# Mutating a minibinder against a Lactobacillales helicase

The target is a helicase from Lactobacillales, possibly a single domain of it.

Target sequence: MLNPAQFPAMSITTGGHTKDNLRQALDQAGIQCNAHADALFDDPRFTISPEPHAATVLFITVAELGLPKGANLPAIFAQAENSGLTLCPLELAVDLRLQWRDQGQSTNHDLHRHEAPQGAVTVASPVADPDPGQPKGYYLRNVGGQLWLRGYICDDEYIWQPADQFAFLSRK

Starting binder: SREERFREMFRAMMIYLRRLFEEAVEEGEPERARRALAGMEALAEAAAEGPEAIPRVMRAFYEALRSLGEPLNPFVPDLALELQ

A model of the two together, with the target as the first chain:
Amino acid sequence: MLNPAQFPAMSITTGGHTKDNLRQALDQAGIQCNAHADALFDDPRFTISPEPHAATVLFITVAELGLPKGANLPAIFAQAENSGLTLCPLELAVDLRLQWRDQGQSTNHDLHRHEAPQGAVTVASPVADPDPGQPKGYYLRNVGGQLWLRGYICDDEYIWQPADQFAFLSRK
Amino acid sequence: SREERFREMFRAMMIYLRRLFEEAVEEGEPERARRALAGMEALAEAAAEGPEAIPRVMRAFYEALRSLGEPLNPFVPDLALELQ
């Protein structure tokens, strides 16, 4: 069903660094993090690939995955994998943030709409901790010219909206 | 710094809970208003135990939203801070 050529894509290099190197690179690039991002970095399940390698990231909305009414996070991940996509390691989300400097600026968001801000991208990563109070992965925003690497929380009751955009890996 | 990021997260969560409290008052819902205040108090208590408080603060925020019937929206704490 999904044709990778139909979606925006970005080639990045990932792997071959340490967590300390990644944090230093974020600081040097002027990229800000929230507290949830710190918790993900500190999680021992955030692992580093020993060798650099290329990866192709695809940007796909919930609706484009074939979920036109939205879905919870597990259903989105399952649909993506059933469609020939794979999830992004947490390391890859950081490398994507570092290499995606021209992300378009996000607009303001109404707190009661319960949807991702326009322009935000949630990086679909395997869930390290299923506890709903623990971060599930990163999301990427450009707020007024400031690039952010943020961790996010959600539970399985939250329904992501059809226009919410995710990043997945293209299968080789 | 980690300490600054923790304070920003805490502030964002408090801003959101306060808005829910204000809505409950405006709509004449005293039980919801009481639950919002209790959530704010629980959040403050969780935060008072220092930097290892992050999991406790997240838990307290989650429980406050559940008591109010609010979804655990992935973006709301950060967005609440941005709207200040």

All structures and outcomes here are computed, with each verdict resting on a modelled interface's score rather than an experiment.

## 1. Positions 75 and 76

The binder's loop residue F75 lies against target E115, A116, P117, Y139 and W160, while V76 in helix 4 grazes target L111 and H114. What follows from F to S at position 75 and V to I at position 76?

Prediction: The variant is far inferior by the score, so the starting design remains the parent, the best design so far. No reliable pose emerges. Losing a well-surrounded aromatic ring is the likely cause, though the mutations are not separated.

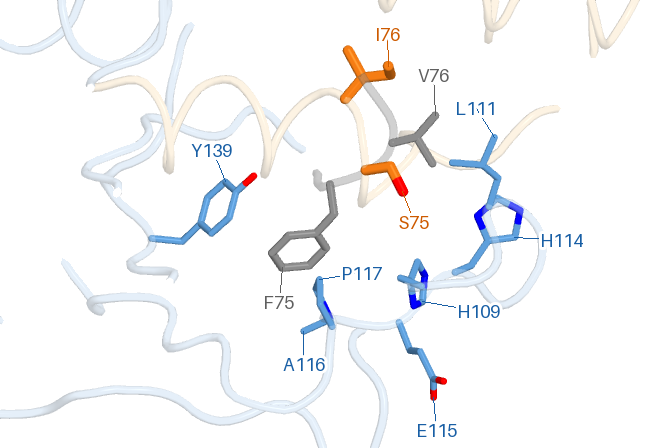
F to S at 75 and V to I at 76, laid onto the parent's pose, with old side chains gray, new ones orange and target residues, including H114, P117 and Y139, blue. Dashes in these pictures mark polar contacts in a single prediction; the description keeps to bonds found in a majority of the models.

## 2. Position 9

M9 in binder helix 1 rests on target A35 and H36. How does M to L at position 9 fare?

Prediction: It is superior by the score and becomes the parent. L9 keeps both partners, while binder A80 loses target L111. The contacts do not explain the gain, but leucine may fill the same spot with less flexibility.

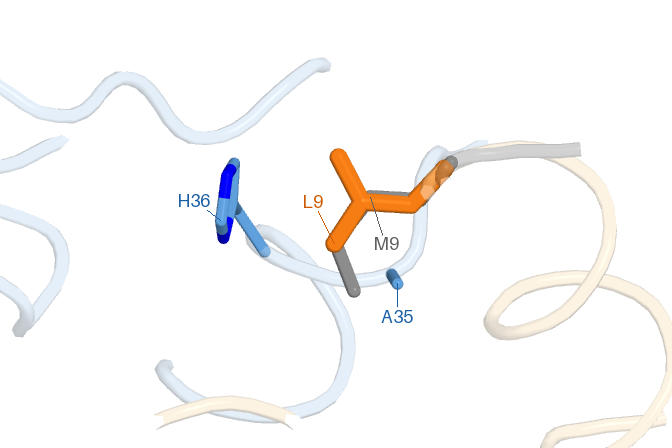
M to L at 9, beside target A35 and H36.

## 3. Positions 9, 75 and 79

Binder L9 meets target A35 and H36, F75 occupies the target's P117 and W160 patch, and L79 in helix 4 touches target H109, L111 and P117. What comes of L to Y at position 9, F to L at position 75 and L to P at position 79?

Prediction: By the score, this variant is far inferior, and its placement is uncertain. Proline may disrupt helix 4, leucine may underfill the ring's site, or tyrosine may crowd position 9.

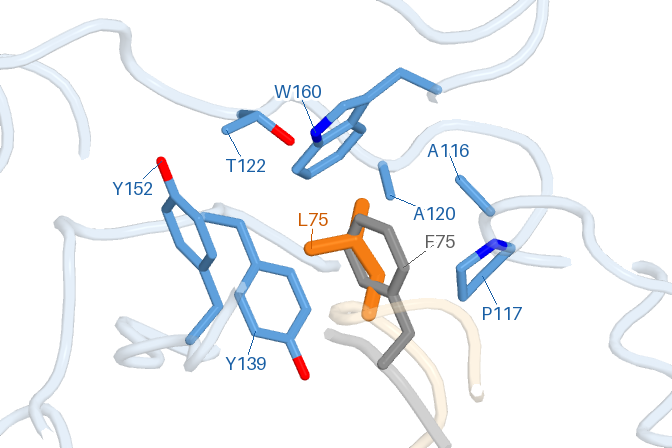
F to L at 75, among target residues including P117, Y139, Y152 and W160.

## 4. Positions 16, 59 and 76

Three binder residues make only glancing contact: Y16 (helix 1) with target H114, R59 (helix 3) with target D131, and V76 with target L111 and H114. What about Y to F at position 16, R to Y at position 59 and V to S at position 76?

Prediction: The result is far inferior by the score, with no dependable pose. Such light contacts explain little, although R59's charge may suit the acidic surface nearby.

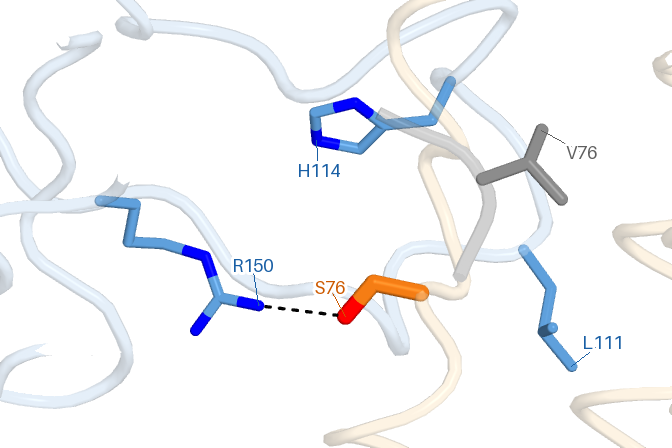
V to S at 76, near target L111, H114 and R150.

## 5. Positions 23 and 70

Binder E23 in helix 1 hydrogen-bonds to target H112, and loop residue E70 to target H114. What is the effect of E to R at position 23 with E to Y at position 70?

Prediction: The pair is far inferior by the score. R23 still bonds to target H112, but Y70 only leans on target H114, and binder P71 and N73 stop packing against that histidine. Removing two acids may suit this histidine-bearing loop poorly.

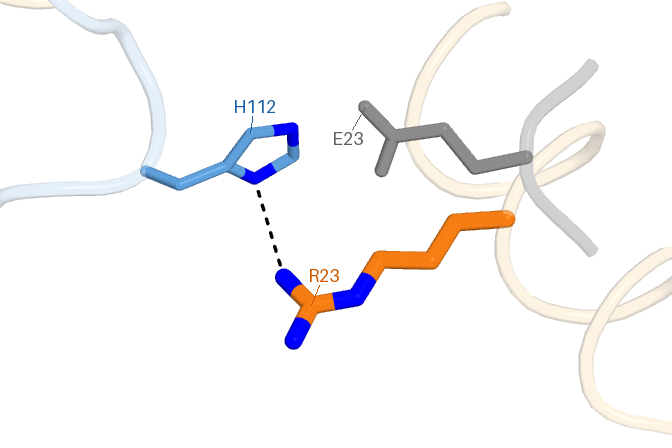
E to R at 23, beside target H112.

## 6. Positions 5, 23 and 82

Binder R5 in helix 1 covers target C33 to A35 and pairs with target D38. E23 bonds to target H112, and E82 in helix 4 forms salt bridges with target R141 and R150. How do R to F at position 5, E to Q at position 23 and E to I at position 82 perform?

Prediction: Together they are far inferior by the score. In a shifted pose, F5 sits on target A35 and H36, Q23 has no lasting partner, and I82 brushes target H109. Binder R2 also loses target D42, so missing salt bridges are a plausible cause.

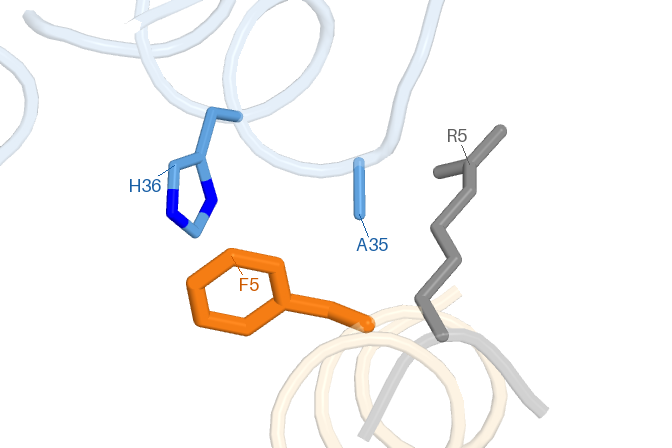
R to F at 5, near target A35 and H36, with the parent laid onto the variant's pose.

## 7. Positions 55 and 72

P55 in binder helix 3 just reaches target Q134, and loop residue L72 lies on target I153 and D155. What happens with P to R at position 55 and L to I at position 72?

Prediction: This variant is superior by the score, and both mutations carry forward. R55 forms a salt bridge with target D129 and a hydrogen bond with Q134, while I72 keeps leucine's partners. The new polar contacts probably help, though neither mutation is tested alone.

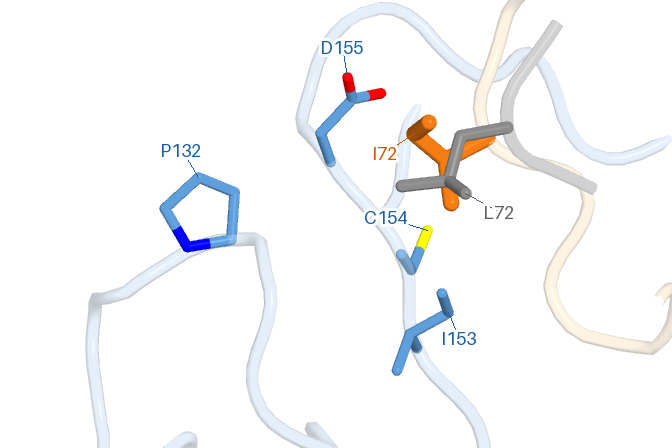
L to I at 72, beside target P132, I153, C154 and D155.

## 8. Positions 59 and 83

Binder R59 now forms a salt bridge with target D131, and L83 in helix 4 touches target L111. What results from R to M at position 59 and L to V at position 83?

Prediction: It is inferior to the parent by the score. V83 still reaches target L111, but M59 only skims target D131 and G133. The lost charge pair is the likelier cost.

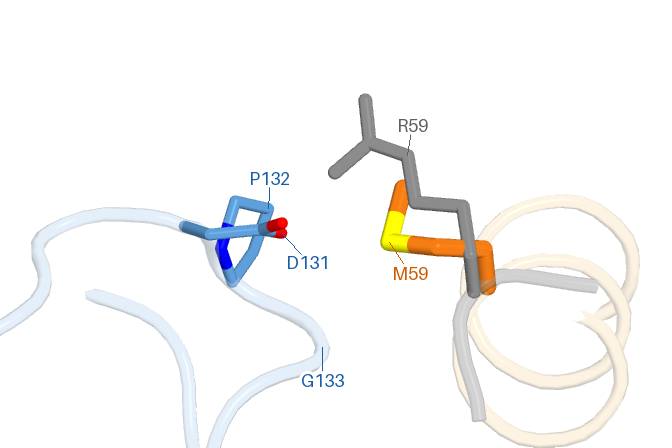
R to M at 59, near target D131, P132 and G133.

## 9. Positions 23, 73 and 78

Hydrogen bonds link binder E23 to target H112, loop residue N73 to target H114, and D78 in helix 4 to target N34 and Y139. What follows from E to N at position 23, N to W at position 73 and D to Y at position 78?

Prediction: The variant is far inferior by the score and cannot be placed reliably. Two bulky rings probably fit badly where small polar groups made hydrogen bonds.

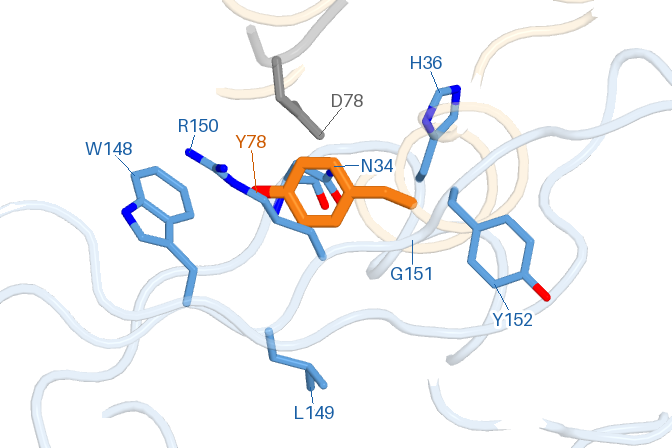
D to Y at 78, laid onto the parent's pose, near target N34, H36, R150 and Y152.

## 10. Positions 54, 58 and 77

In binder helix 3, I54 grazes target A35, and M58 lies against target H36, Q134 and P135. P77 in helix 4 brushes target H36. How do I to H at position 54, M to A at position 58 and P to E at position 77 fare?

Prediction: Superior by the score, this variant becomes the parent. H54 nestles against target A35, H36 and P135, hydrogen-bonding to H36. A58 touches target G133, and E77 hydrogen-bonds to target N34. Alanine may make room for the histidine, but the credit cannot be divided.

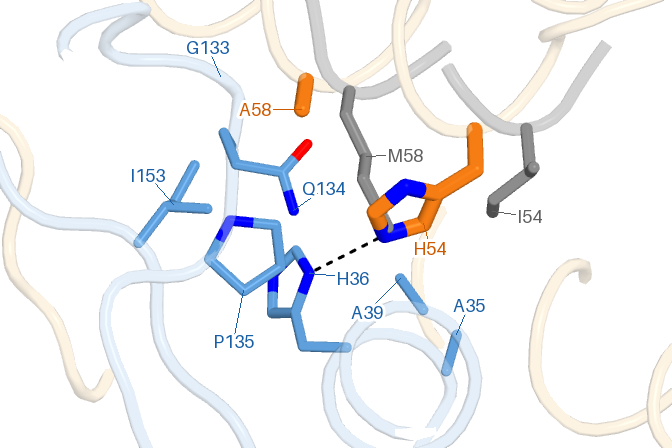
M to A at 58 and I to H at 54, near target A35, H36, G133 and P135.

## 11. Positions 20 and 82

L20 in binder helix 1 lightly touches target R113, and E82 now rests on target N108. What comes of L to R at position 20 and E to Q at position 82?

Prediction: By the score, the pair is inferior. R20 bonds to the backbone of target H112, while Q82 makes only faint contacts. The pose shifts and binder R2 loses its salt bridge, which may outweigh the new bond.

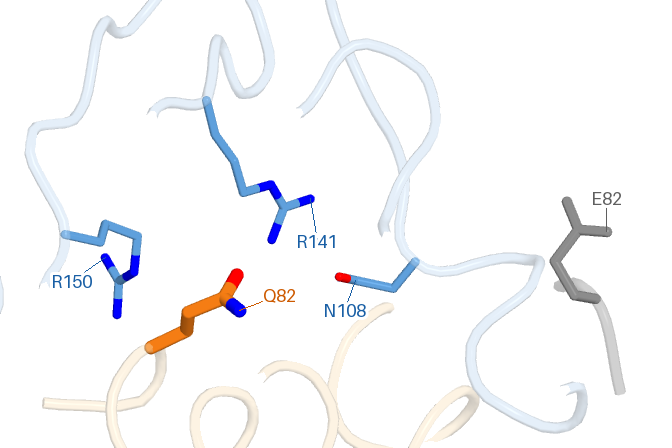
E to Q at 82, near target N108, R141 and R150, with the parent laid onto the variant's pose.

## 12. Positions 6, 62 and 75

Binder F6 (helix 1) skims target A35, Y62 (helix 3) leans on target P132, and F75 sits among target P117, Y139 and W160. What about F to L at position 6, Y to T at position 62 and F to S at position 75?

Prediction: This combination is far inferior by the score. The binder adopts a different pose, with S75 at target K69 and I159 and no stable partners for L6 or T62. Losing the ring at 75 is again a suspect, though never isolated.

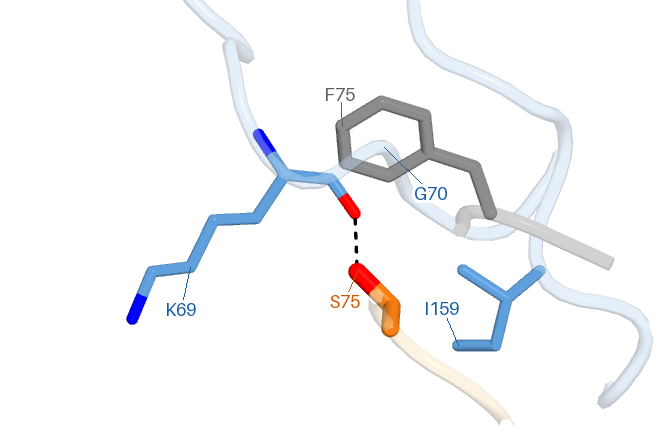
F to S at 75, near target K69, G70 and I159, with the parent laid onto the variant's pose.

## 13. Position 2

R2 in binder helix 1 touches target D38 and pairs with target D42, while lying near the like charge of target R23. What does R to H at position 2 do?

Prediction: This mutation alone is far inferior by the score. H2 holds no lasting contact, the pose shifts, and binder R5 loses its salt bridge to target D38. Histidine, shorter and mostly neutral, apparently cannot secure this end of the helix.

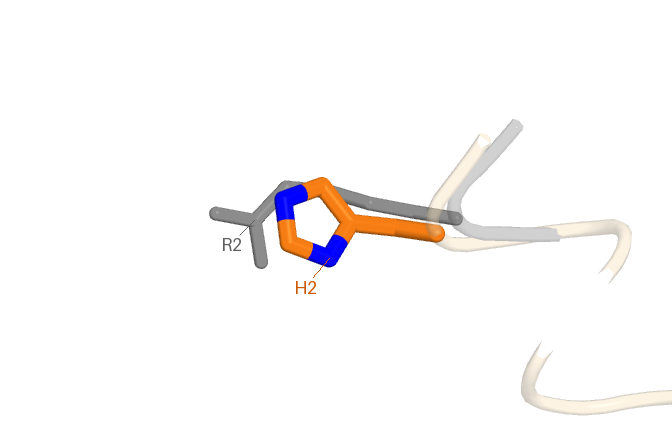
R to H at 2, with the parent laid onto the variant's pose and no target residue near enough to draw.

## 14. Positions 58 and 62

Binder A58 and Y62 rest on target G133 and P132, respectively. How do A to F at position 58 and Y to R at position 62 perform?

Prediction: They are far inferior by the score. Neither new residue stays in contact, and the pose moves. Phenylalanine may be too large beside binder H54, and arginine may replace a ring against proline poorly.

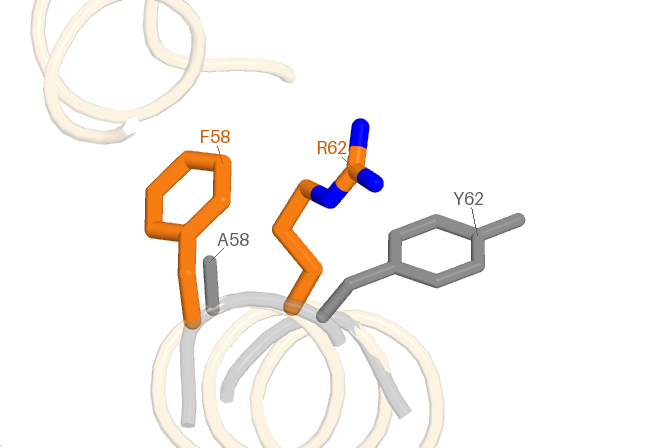
Y to R at 62 and A to F at 58, with the parent laid onto the variant's pose and no target residue near enough to draw.

## 15. Positions 55 and 72

Binder R55 pairs with target D129 and D131 and bonds to Q134. Binder I72 fits against target P132, I153, C154 and D155. What results from R to P at position 55 and I to A at position 72?

Prediction: The variant is far inferior by the score, with no trustworthy pose. Proline removes the charge, and alanine probably leaves a gap. Earlier parents take up a pose with P55, which hints that shrinking position 72 contributes.

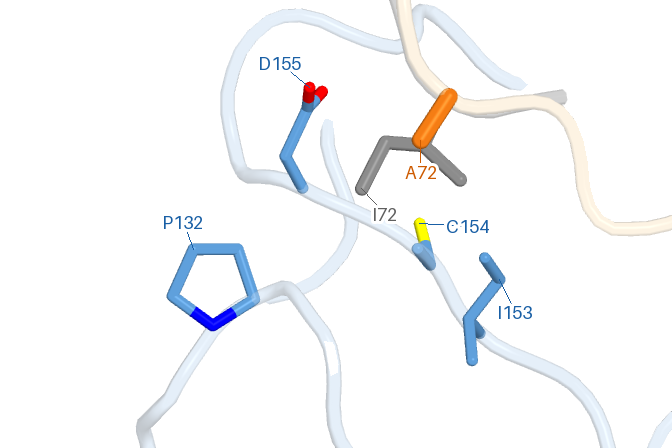
I to A at 72, beside target P132, I153, C154 and D155.

## The resulting design and the target's preferences

The best design is variant 10, far superior to the start by the score and with a confidently predicted interface. It carries L9, H54, R55, A58, I72 and E77.

Final binder: SREERFRELFRAMMIYLRRLFEEAVEEGEPERARRALAGMEALAEAAAEGPEAHRRVARAFYEALRSLGEPINPFVEDLALELQ

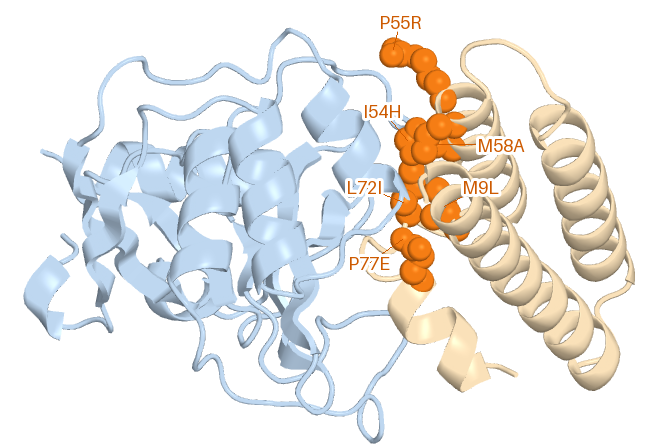
The whole final complex, with the target pale blue, the binder pale orange and side chains that differ from the start as orange spheres.

The predictions favor a hydrophobic binder loop, with I72, P74 and aromatic F75 covering target P117, Y139, Y152 to C154 and W160. Around it they favor complementary charges: binder R2 and R5 for target D42 and D38, binder R55 and R59 for target D129 and D131, and binder D78 for target R141 and R150. Near target N34 to H36, the preferred binder has leucine at 9 and hydrogen-bonding residues at 54 and 77, along with a small residue at 58 and tyrosine at 62 against target G133 and P132.

The predictions disfavor removing those charges, shrinking 72 or 75, and placing bulky rings at 58, 73 or 78. Only positions 2 and 9 are tested alone, so the other preferences are inferred from contacts and combined mutations.